Mutating a nanobody against a DUF6924 protein

The target is a DUF6924 domain-containing protein from Aliiroseovarius: MEDTTPFVRTDFSDSSKWKALLEEVSTENEMGFRAFVEPISDSRFDSADPVDVAHEYADAVVVFVVDVHTIQTGEVLCLNGEAPTEQIRAKAKDLWVVENNLSIGNLLFDELVEQVGEDGVLQSLEL

The starting binder is a nanobody: QVQLVESGGGSVQAGGSLRLSCAASGVTFSIKFMGWFRQAPGKQREFVAAISRDGGSTYYADSVKGRFTITRDNAKNTMYLQMDSLKPEDTAVYYCNAFTKVSGERPDAYWGQGTQVTVSS

The two are predicted to dock like this:
């Protein structure tokens, strides 16, 4: 999808949180940035292995997975579309950083890996 | 179109200082962020510092906090990186980066050609 990035639900336990996360990542922040995502809420992906999910979207530069960890913490799983075993987490408020930079070709996935902490979560660029 | 031109790179002994400049030209009113990235040989490009257009807000990678200072001259559309207490591990090509924004769309990104910084021990 040239205009959107797969945002794939694999935890179906909390539809309100899923909808809230989708709204958050899709809404422009105070600087006017947002992620451009295609929401996918298909029960065939319930509890699916995220690498298998990414293989379904082999043309995507990055695949986002909303799993049980995401529901508990707000941290979205981001998989390198070319090498889906390479993964980072990003907070919903920071997903635009991942999505925009990768989709426009500004950065490579490996370059975003350099911006994660030891916990594998993208460090926020905050004041 | 936005064009970015870096200057101020060079060679310096450890503990020394350099000041990099990045001059923006073209459609500069749309720039929301300017920043510096660097790439050492054999390594991935890494974030160094960024500055917002409107707020004067600044952001620094942990490896440079306290040593580097980013500033901006809005009248000249020029961003500066003051690099103090330089270490050999700061040796890299430094790239200026800018993000432009049109509401409802992804940003466009622009890069300079890079300027070499070499820090000798």
């Amino acid at each position: 999808m040239e205009d959107t990035t797969p945002f794939v639900r694999t935890d179906f336990s909390d539809s309100s949180k899923w909808k809230a996360l989708l709204e958050e990542v899709s809404t422009e922040n105070e600087m006017g940035f947002r992620a451009f995502v295609e929401p996918i809420s298909d029960s065939r992906f319930d509890s699916a292995d995220p690498v298998d999910v990414a293989h379904e979207y082999a043309d995507a530069v990055v695949v986002f997975v909303v799993d049980v960890h995401t529901i508990q913490t707000g941290e979205v799983l981001c998989l390198n579309g070319e090498a889906p075993t390479e993964q980072i987490r990003a907070k919903a408020k920071d997903l635009w950083v991942v999505e925009n930079n990768l989709s426009i070709g500004n950065l490579l996935f490996d370059e975003l890996v350099e911006q994660v902490g030891e916990d594998g979560v993208l460090q926020s660029l905050e004041l | 179109q936005v064009q970015l031109v870096e200057s101020g790179g060079g060679s310096v002994q450890a503990g020394g200082s350099l000041r990099l400049s990045c001059a923006a030209s073209g459609v500069t009113f749309s720039i929301k962020f300017m920043g510096w990235f660097r790439q050492a040989p054999g390594k991935q490009r890494e974030f160094v510092a960024a500055i917002s257009r409107d707020g004067g807000s600044t952001y620094y990678a942990d490896s440079v906090k306290g040593r580097f200072t980013i500033t901006r001259d809005n009248a000249k559309n020029t961003m500066y990186l003051q690099m103090d207490s330089l270490k050999p591990e700061d040796t890299a090509v430094y790239y200026c980066n800018a993000f432009t924004k049109v509401s409802g769309e992804r940003p466009d990104a622009y890069w300079g050609q890079g300027t070499q910084v070499t820090v000798s021990s």

The site spans target helices and loops, mixing hydrophobic residues such as Met31, Phe33, Trp96, Leu107 and Leu125 with asparagines and acidic side chains. The nanobody meets it with all three CDR loops and part of its framework. Numbering is sequential along each chain and follows no antibody scheme. Every structure and effect on binding here is a computed estimate, plausible but unmeasured.

Problem: Characterise the predicted effect of mutating the binder's phenylalanine 33 to glycine, in CDR1.

Solution: Strongly unfavourable. The original ring rests against target Met31 and Phe33, and without it the binder cannot be placed reliably. Glycine probably leaves a gap and loosens the backbone. We keep the starting design.

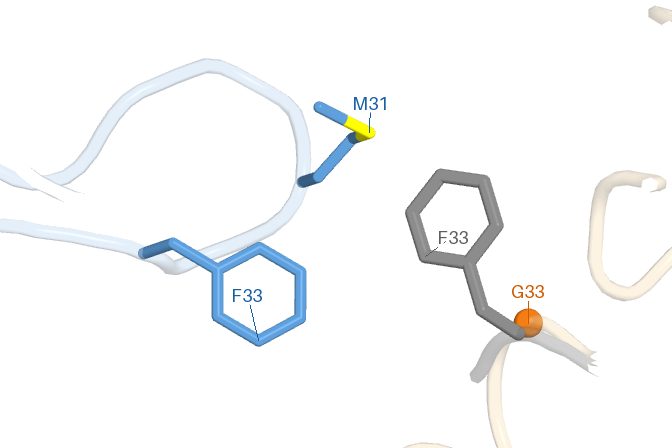
Phenylalanine 33 to glycine on the earlier pose, with the old side chain gray, the new residue orange, and target Met31 and Phe33 blue. Throughout, dashed lines are the polar contacts of just the one model drawn; the text counts only contacts that most of the models share.

Problem: Would glycine 56 to serine, in CDR2, make the nanobody bind any differently?

Solution: No, predicted binding is essentially the same. Neither residue keeps a steady contact with the target, and the mutation is not retained.

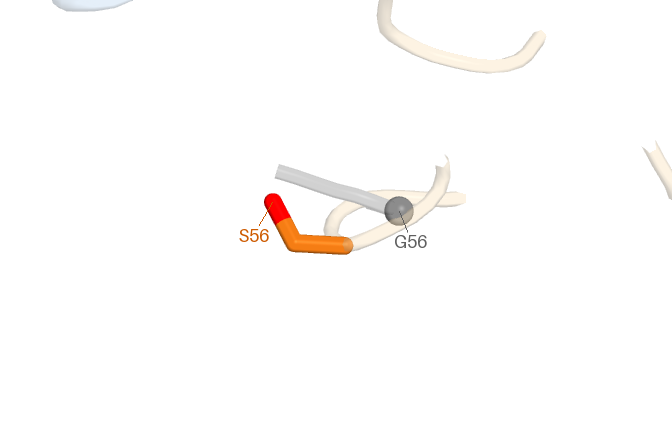
Glycine 56 to serine, with the old binder laid onto the new pose and no target residue near enough to draw.

Problem: Describe the change in predicted affinity from phenylalanine 33 to valine, in CDR1.

Solution: Predicted affinity rises. Valine keeps the contact with target Met31 and gives up target Phe33, while binder Tyr59 gains target Ser124. Set beside glycine, this suggests that the position needs a hydrophobic side chain but no ring. This mutant becomes the best design so far.

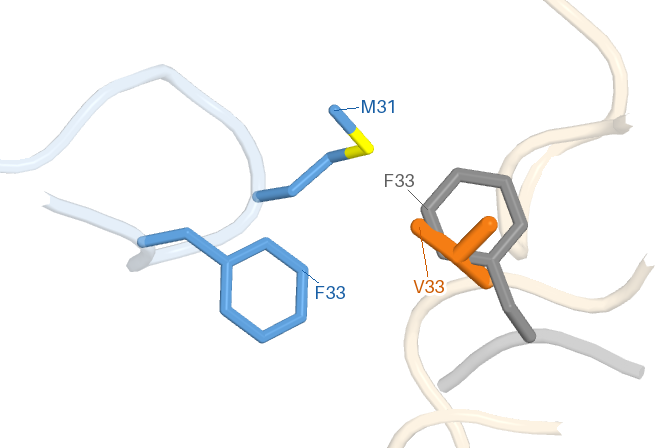
Phenylalanine 33 to valine, beside target Met31 and Phe33.

Problem: Characterise the effect of serine 52 to leucine, in CDR2.

Solution: Unfavourable: predicted binding suffers greatly. Serine only grazes target Met31, whereas leucine lies against both Met31 and Leu125. Binder Gln44 also gains a hydrogen bond to target Asp110, and binder Phe99 reaches target Asn106. These added contacts do not explain the loss. Serine stays.

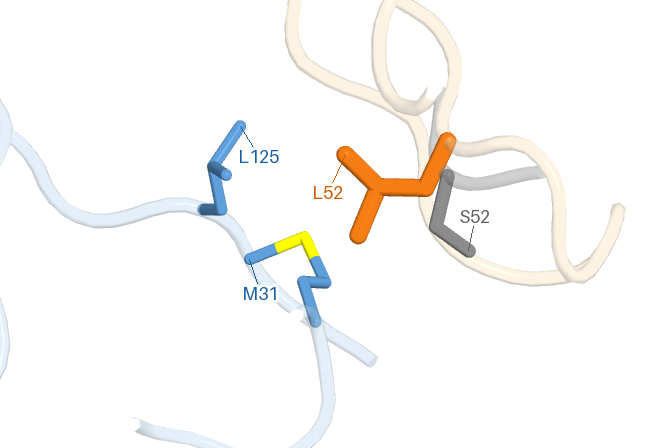
Serine 52 to leucine, beside target Met31 and Leu125.

Problem: Would lysine 101 to tyrosine, in CDR3, leave the mutant binding differently from the best design so far?

Solution: Yes, it is predicted to bind more strongly. Lysine forms a salt bridge with target Glu28 and a hydrogen bond to the backbone of target Gly32. Tyrosine loses both but still lies against Gly32. A flat ring may cover that backbone better, and exposed salt bridges are often worth little. We carry tyrosine forward.

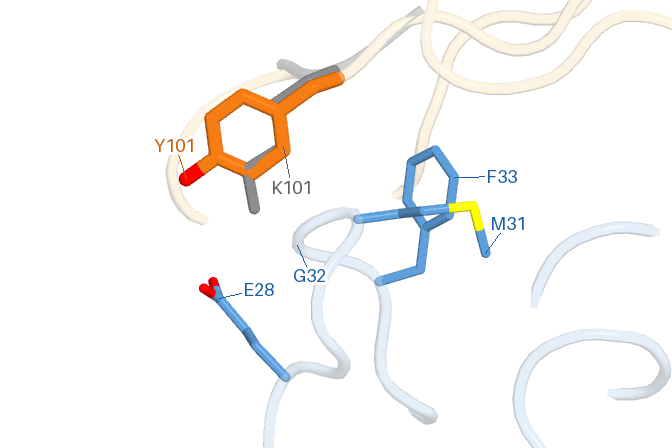
Lysine 101 to tyrosine, beside target Glu28, Met31, Gly32 and Phe33.

Problem: Describe the change in predicted affinity from tyrosine 59 to lysine, in CDR2.

Solution: It falls sharply. Tyrosine sits against target Leu125, while the mutant finds no dependable binding position. A charge is probably ill suited to this hydrophobic neighbour, and we discard the mutation.

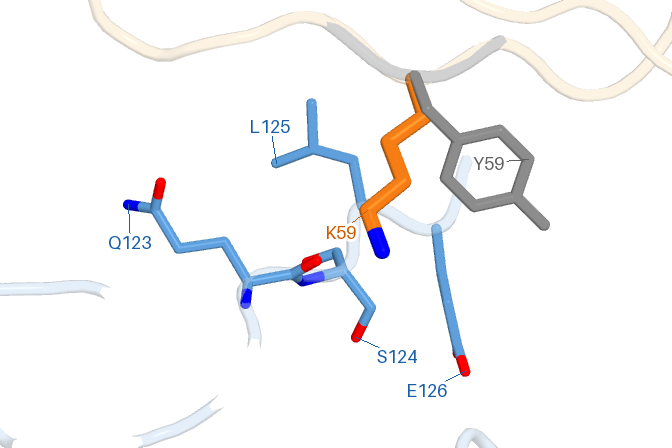
Tyrosine 59 to lysine on the earlier pose, beside target Gln123, Ser124, Leu125 and Glu126.

Problem: Characterise the effect of serine 52 to arginine, in CDR2.

Solution: Modelled binding suffers badly. Serine's light touch on target Met31 gives way to an uncertain complex. Since both leucine and arginine fare poorly, size may be the difficulty. Serine again stays.

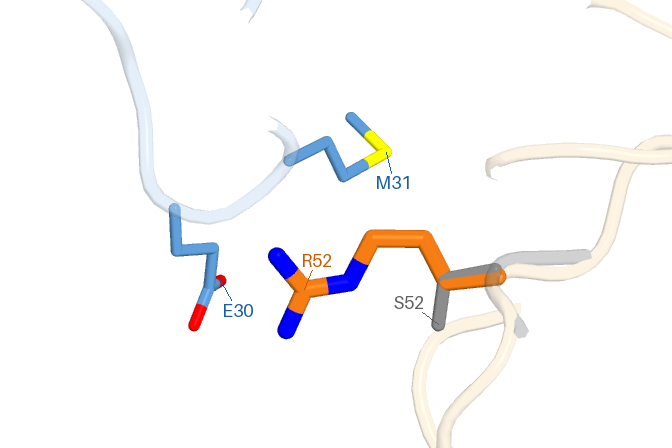
Serine 52 to arginine on the earlier pose, beside target Glu30 and Met31.

Problem: Would phenylalanine 99 to threonine, in CDR3, alter binding?

Solution: Yes, binding is expected to be far weaker. The ring touches target Phe33, Trp96 and Asn101, and with threonine no convincing arrangement emerges. Threonine is probably too short and polar for this partly aromatic patch, and we set it aside.

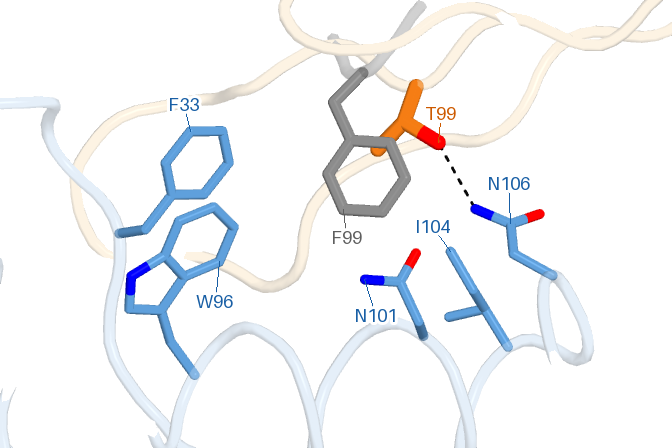
Phenylalanine 99 to threonine, near target Phe33, Trp96 and Asn101.

Problem: Describe what threonine 100 to serine, in CDR3, does to predicted affinity.

Solution: It holds about steady. Either residue merely brushes target Phe33, so threonine's extra methyl group seems to matter little. The best design so far is unchanged.

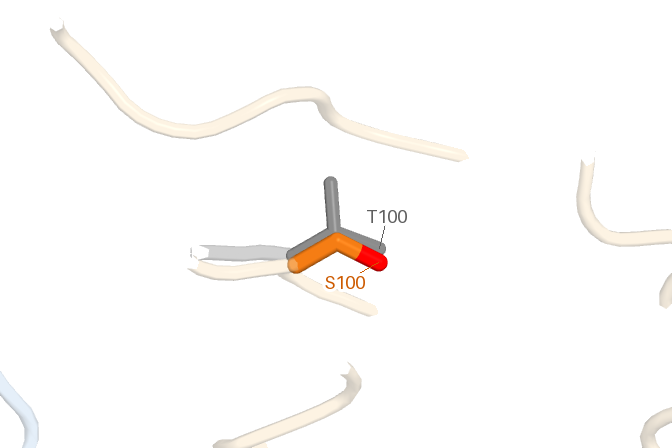
Threonine 100 to serine, with no target residue close enough to draw.

Problem: Characterise the effect of alanine 109 to leucine, in CDR3.

Solution: The prediction is strongly unfavourable. Alanine fits against target Asn106, which also hydrogen bonds with binder Arg45 and Trp111. The mutant has no trustworthy pose, perhaps because leucine crowds this junction. We keep alanine.

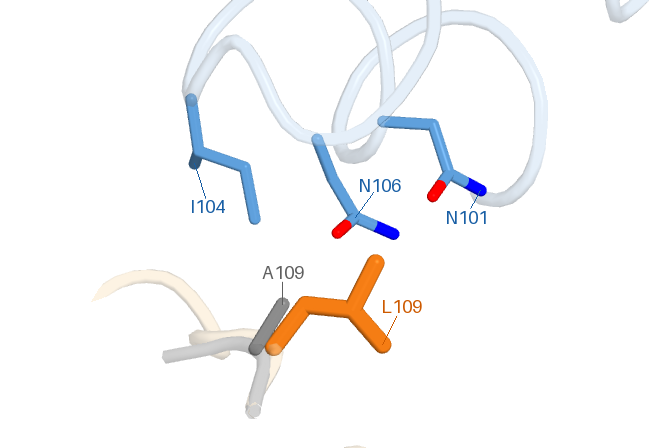
Alanine 109 to leucine on the earlier pose, beside target Asn101, Ile104 and Asn106.

Problem: Would the binder behave differently with alanine 109 to proline?

Solution: Yes, it is predicted to bind far more weakly. Alanine's fit against target Asn106 again gives way to uncertain placement. Proline is compact, but it restricts the backbone and removes an amide hydrogen, which may distort CDR3. Alanine remains.

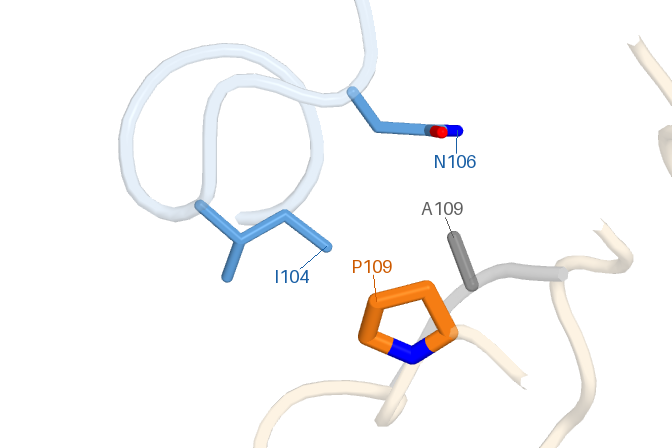
Alanine 109 to proline, beside target Ile104 and Asn106.

Problem: Describe the change in predicted affinity from tyrosine 101 to tryptophan, in CDR3.

Solution: It drops steeply. Tyrosine rests on target Gly32, whereas the tryptophan mutant cannot be positioned with confidence. The double ring may be too broad, or tyrosine's hydroxyl may matter. Tyrosine stays.

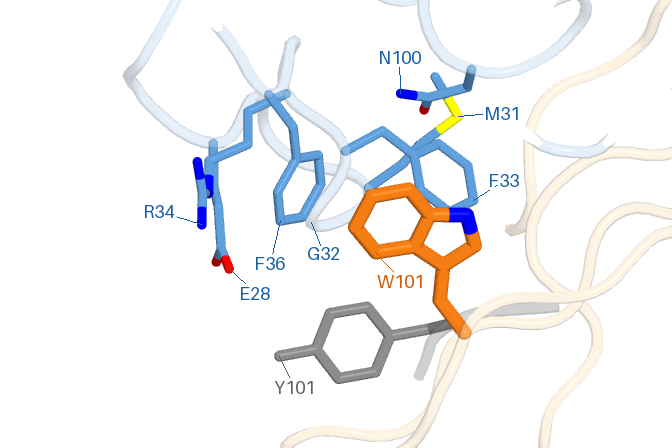
Tyrosine 101 to tryptophan on the earlier pose, near target Glu28, Met31, Gly32 and Phe33.

Problem: Characterise the effect of phenylalanine 99 to leucine, in CDR3.

Solution: Favourable: predicted binding improves. Leucine keeps target Trp96 and lets go of Phe33 and Asn101. Meanwhile binder Tyr101 picks up target Phe33, and binder Ser57 meets target Glu126. Leucine may supply the hydrophobic reach that threonine lacks while fitting more easily than a ring. We carry it forward.

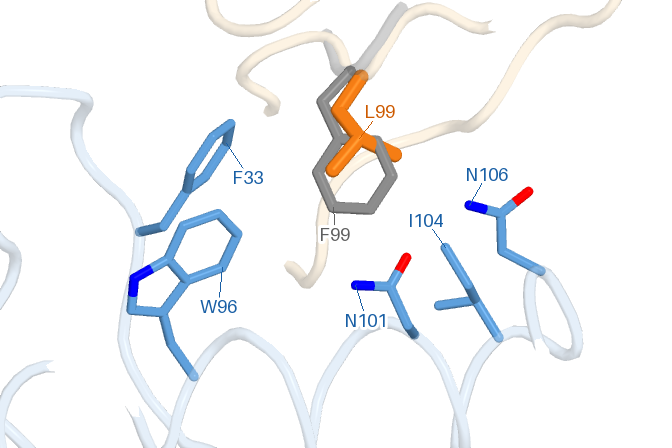
Phenylalanine 99 to leucine, near target Phe33, Trp96 and Asn101.

Problem: Would leucine 99 to tyrosine change how the nanobody binds?

Solution: Yes, computed binding is far weaker. Tyrosine leaves target Trp96, touches Phe33 and Asn101, and hydrogen bonds to Asn101 and Asn106. Elsewhere the framework gains contacts and escapes a like-charge pairing, but binder Ser57 loses target Glu126 and binder Tyr59 loses its hydrogen bond to target Gln123. The new polar bonds apparently do not repay this rearrangement and the loss of Trp96. We keep leucine.

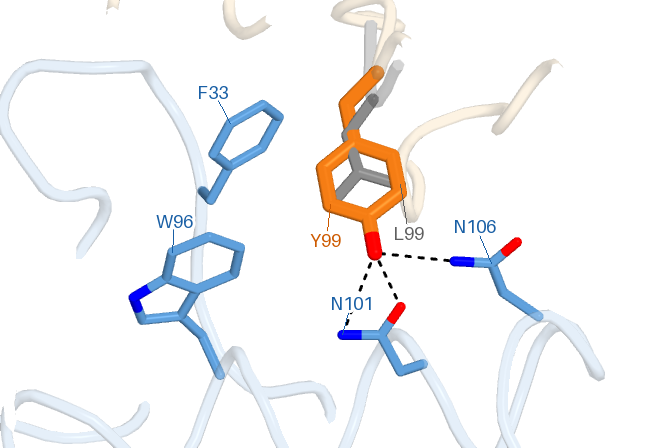
Leucine 99 to tyrosine, beside target Phe33, Trp96, Asn101 and Asn106.

Problem: Describe the change in predicted affinity from tyrosine 59 to leucine, in CDR2.

Solution: It rises. In the best design so far, tyrosine touches target Gln115, Gln123 and Leu125, hydrogen bonding to Gln123 and the backbone of Gln115. Leucine gives up those bonds and lies along target Gln123, Ser124 and Leu125. Together with the lysine result, this suggests that a close nonpolar fit matters more here than hydrogen bonding. We adopt leucine.

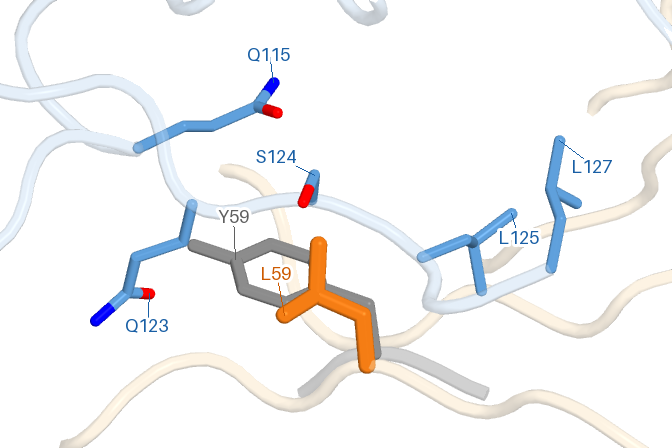
Tyrosine 59 to leucine, near target Gln115, Gln123, Ser124 and Leu125.

The best design overall is: QVQLVESGGGSVQAGGSLRLSCAASGVTFSIKVMGWFRQAPGKQREFVAAISRDGGSTLYADSVKGRFTITRDNAKNTMYLQMDSLKPEDTAVYYCNALTYVSGERPDAYWGQGTQVTVSS

It combines phenylalanine 33 to valine, tyrosine 59 to leucine, phenylalanine 99 to leucine and lysine 101 to tyrosine. It is predicted to bind far better than the starting design, through a confidently modelled interface.

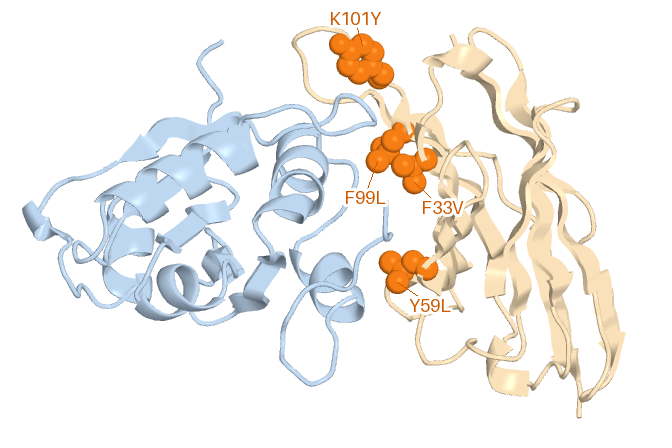
The final complex, with the target pale blue, the binder pale orange and the side chains that differ from the start as orange spheres.

What, then, does this target want? The predictions favour moderately sized hydrophobic side chains at three binder positions: Val33 against target Met31 and Leu125, Leu59 along target Gln123 to Leu125, and Leu99 against target Trp96. Over target Gly32, they prefer tyrosine at binder position 101 to lysine or tryptophan.

Other binder residues support the modelled interface, although no mutant tests them. Arg106 forms salt bridges with target Asp3 and Glu99, and Arg45 with target Glu111. Binder Phe37 and Trp111 cover target Leu107, and Trp111 hydrogen bonds to target Asn106.

On the binder, the predictions favour keeping Ser52 and Ala109 small, and avoiding glycine at 33, lysine at 59, threonine or tyrosine at 99, and proline at 109. Throughout, they appear to reward a side chain that fits over one that simply adds contacts.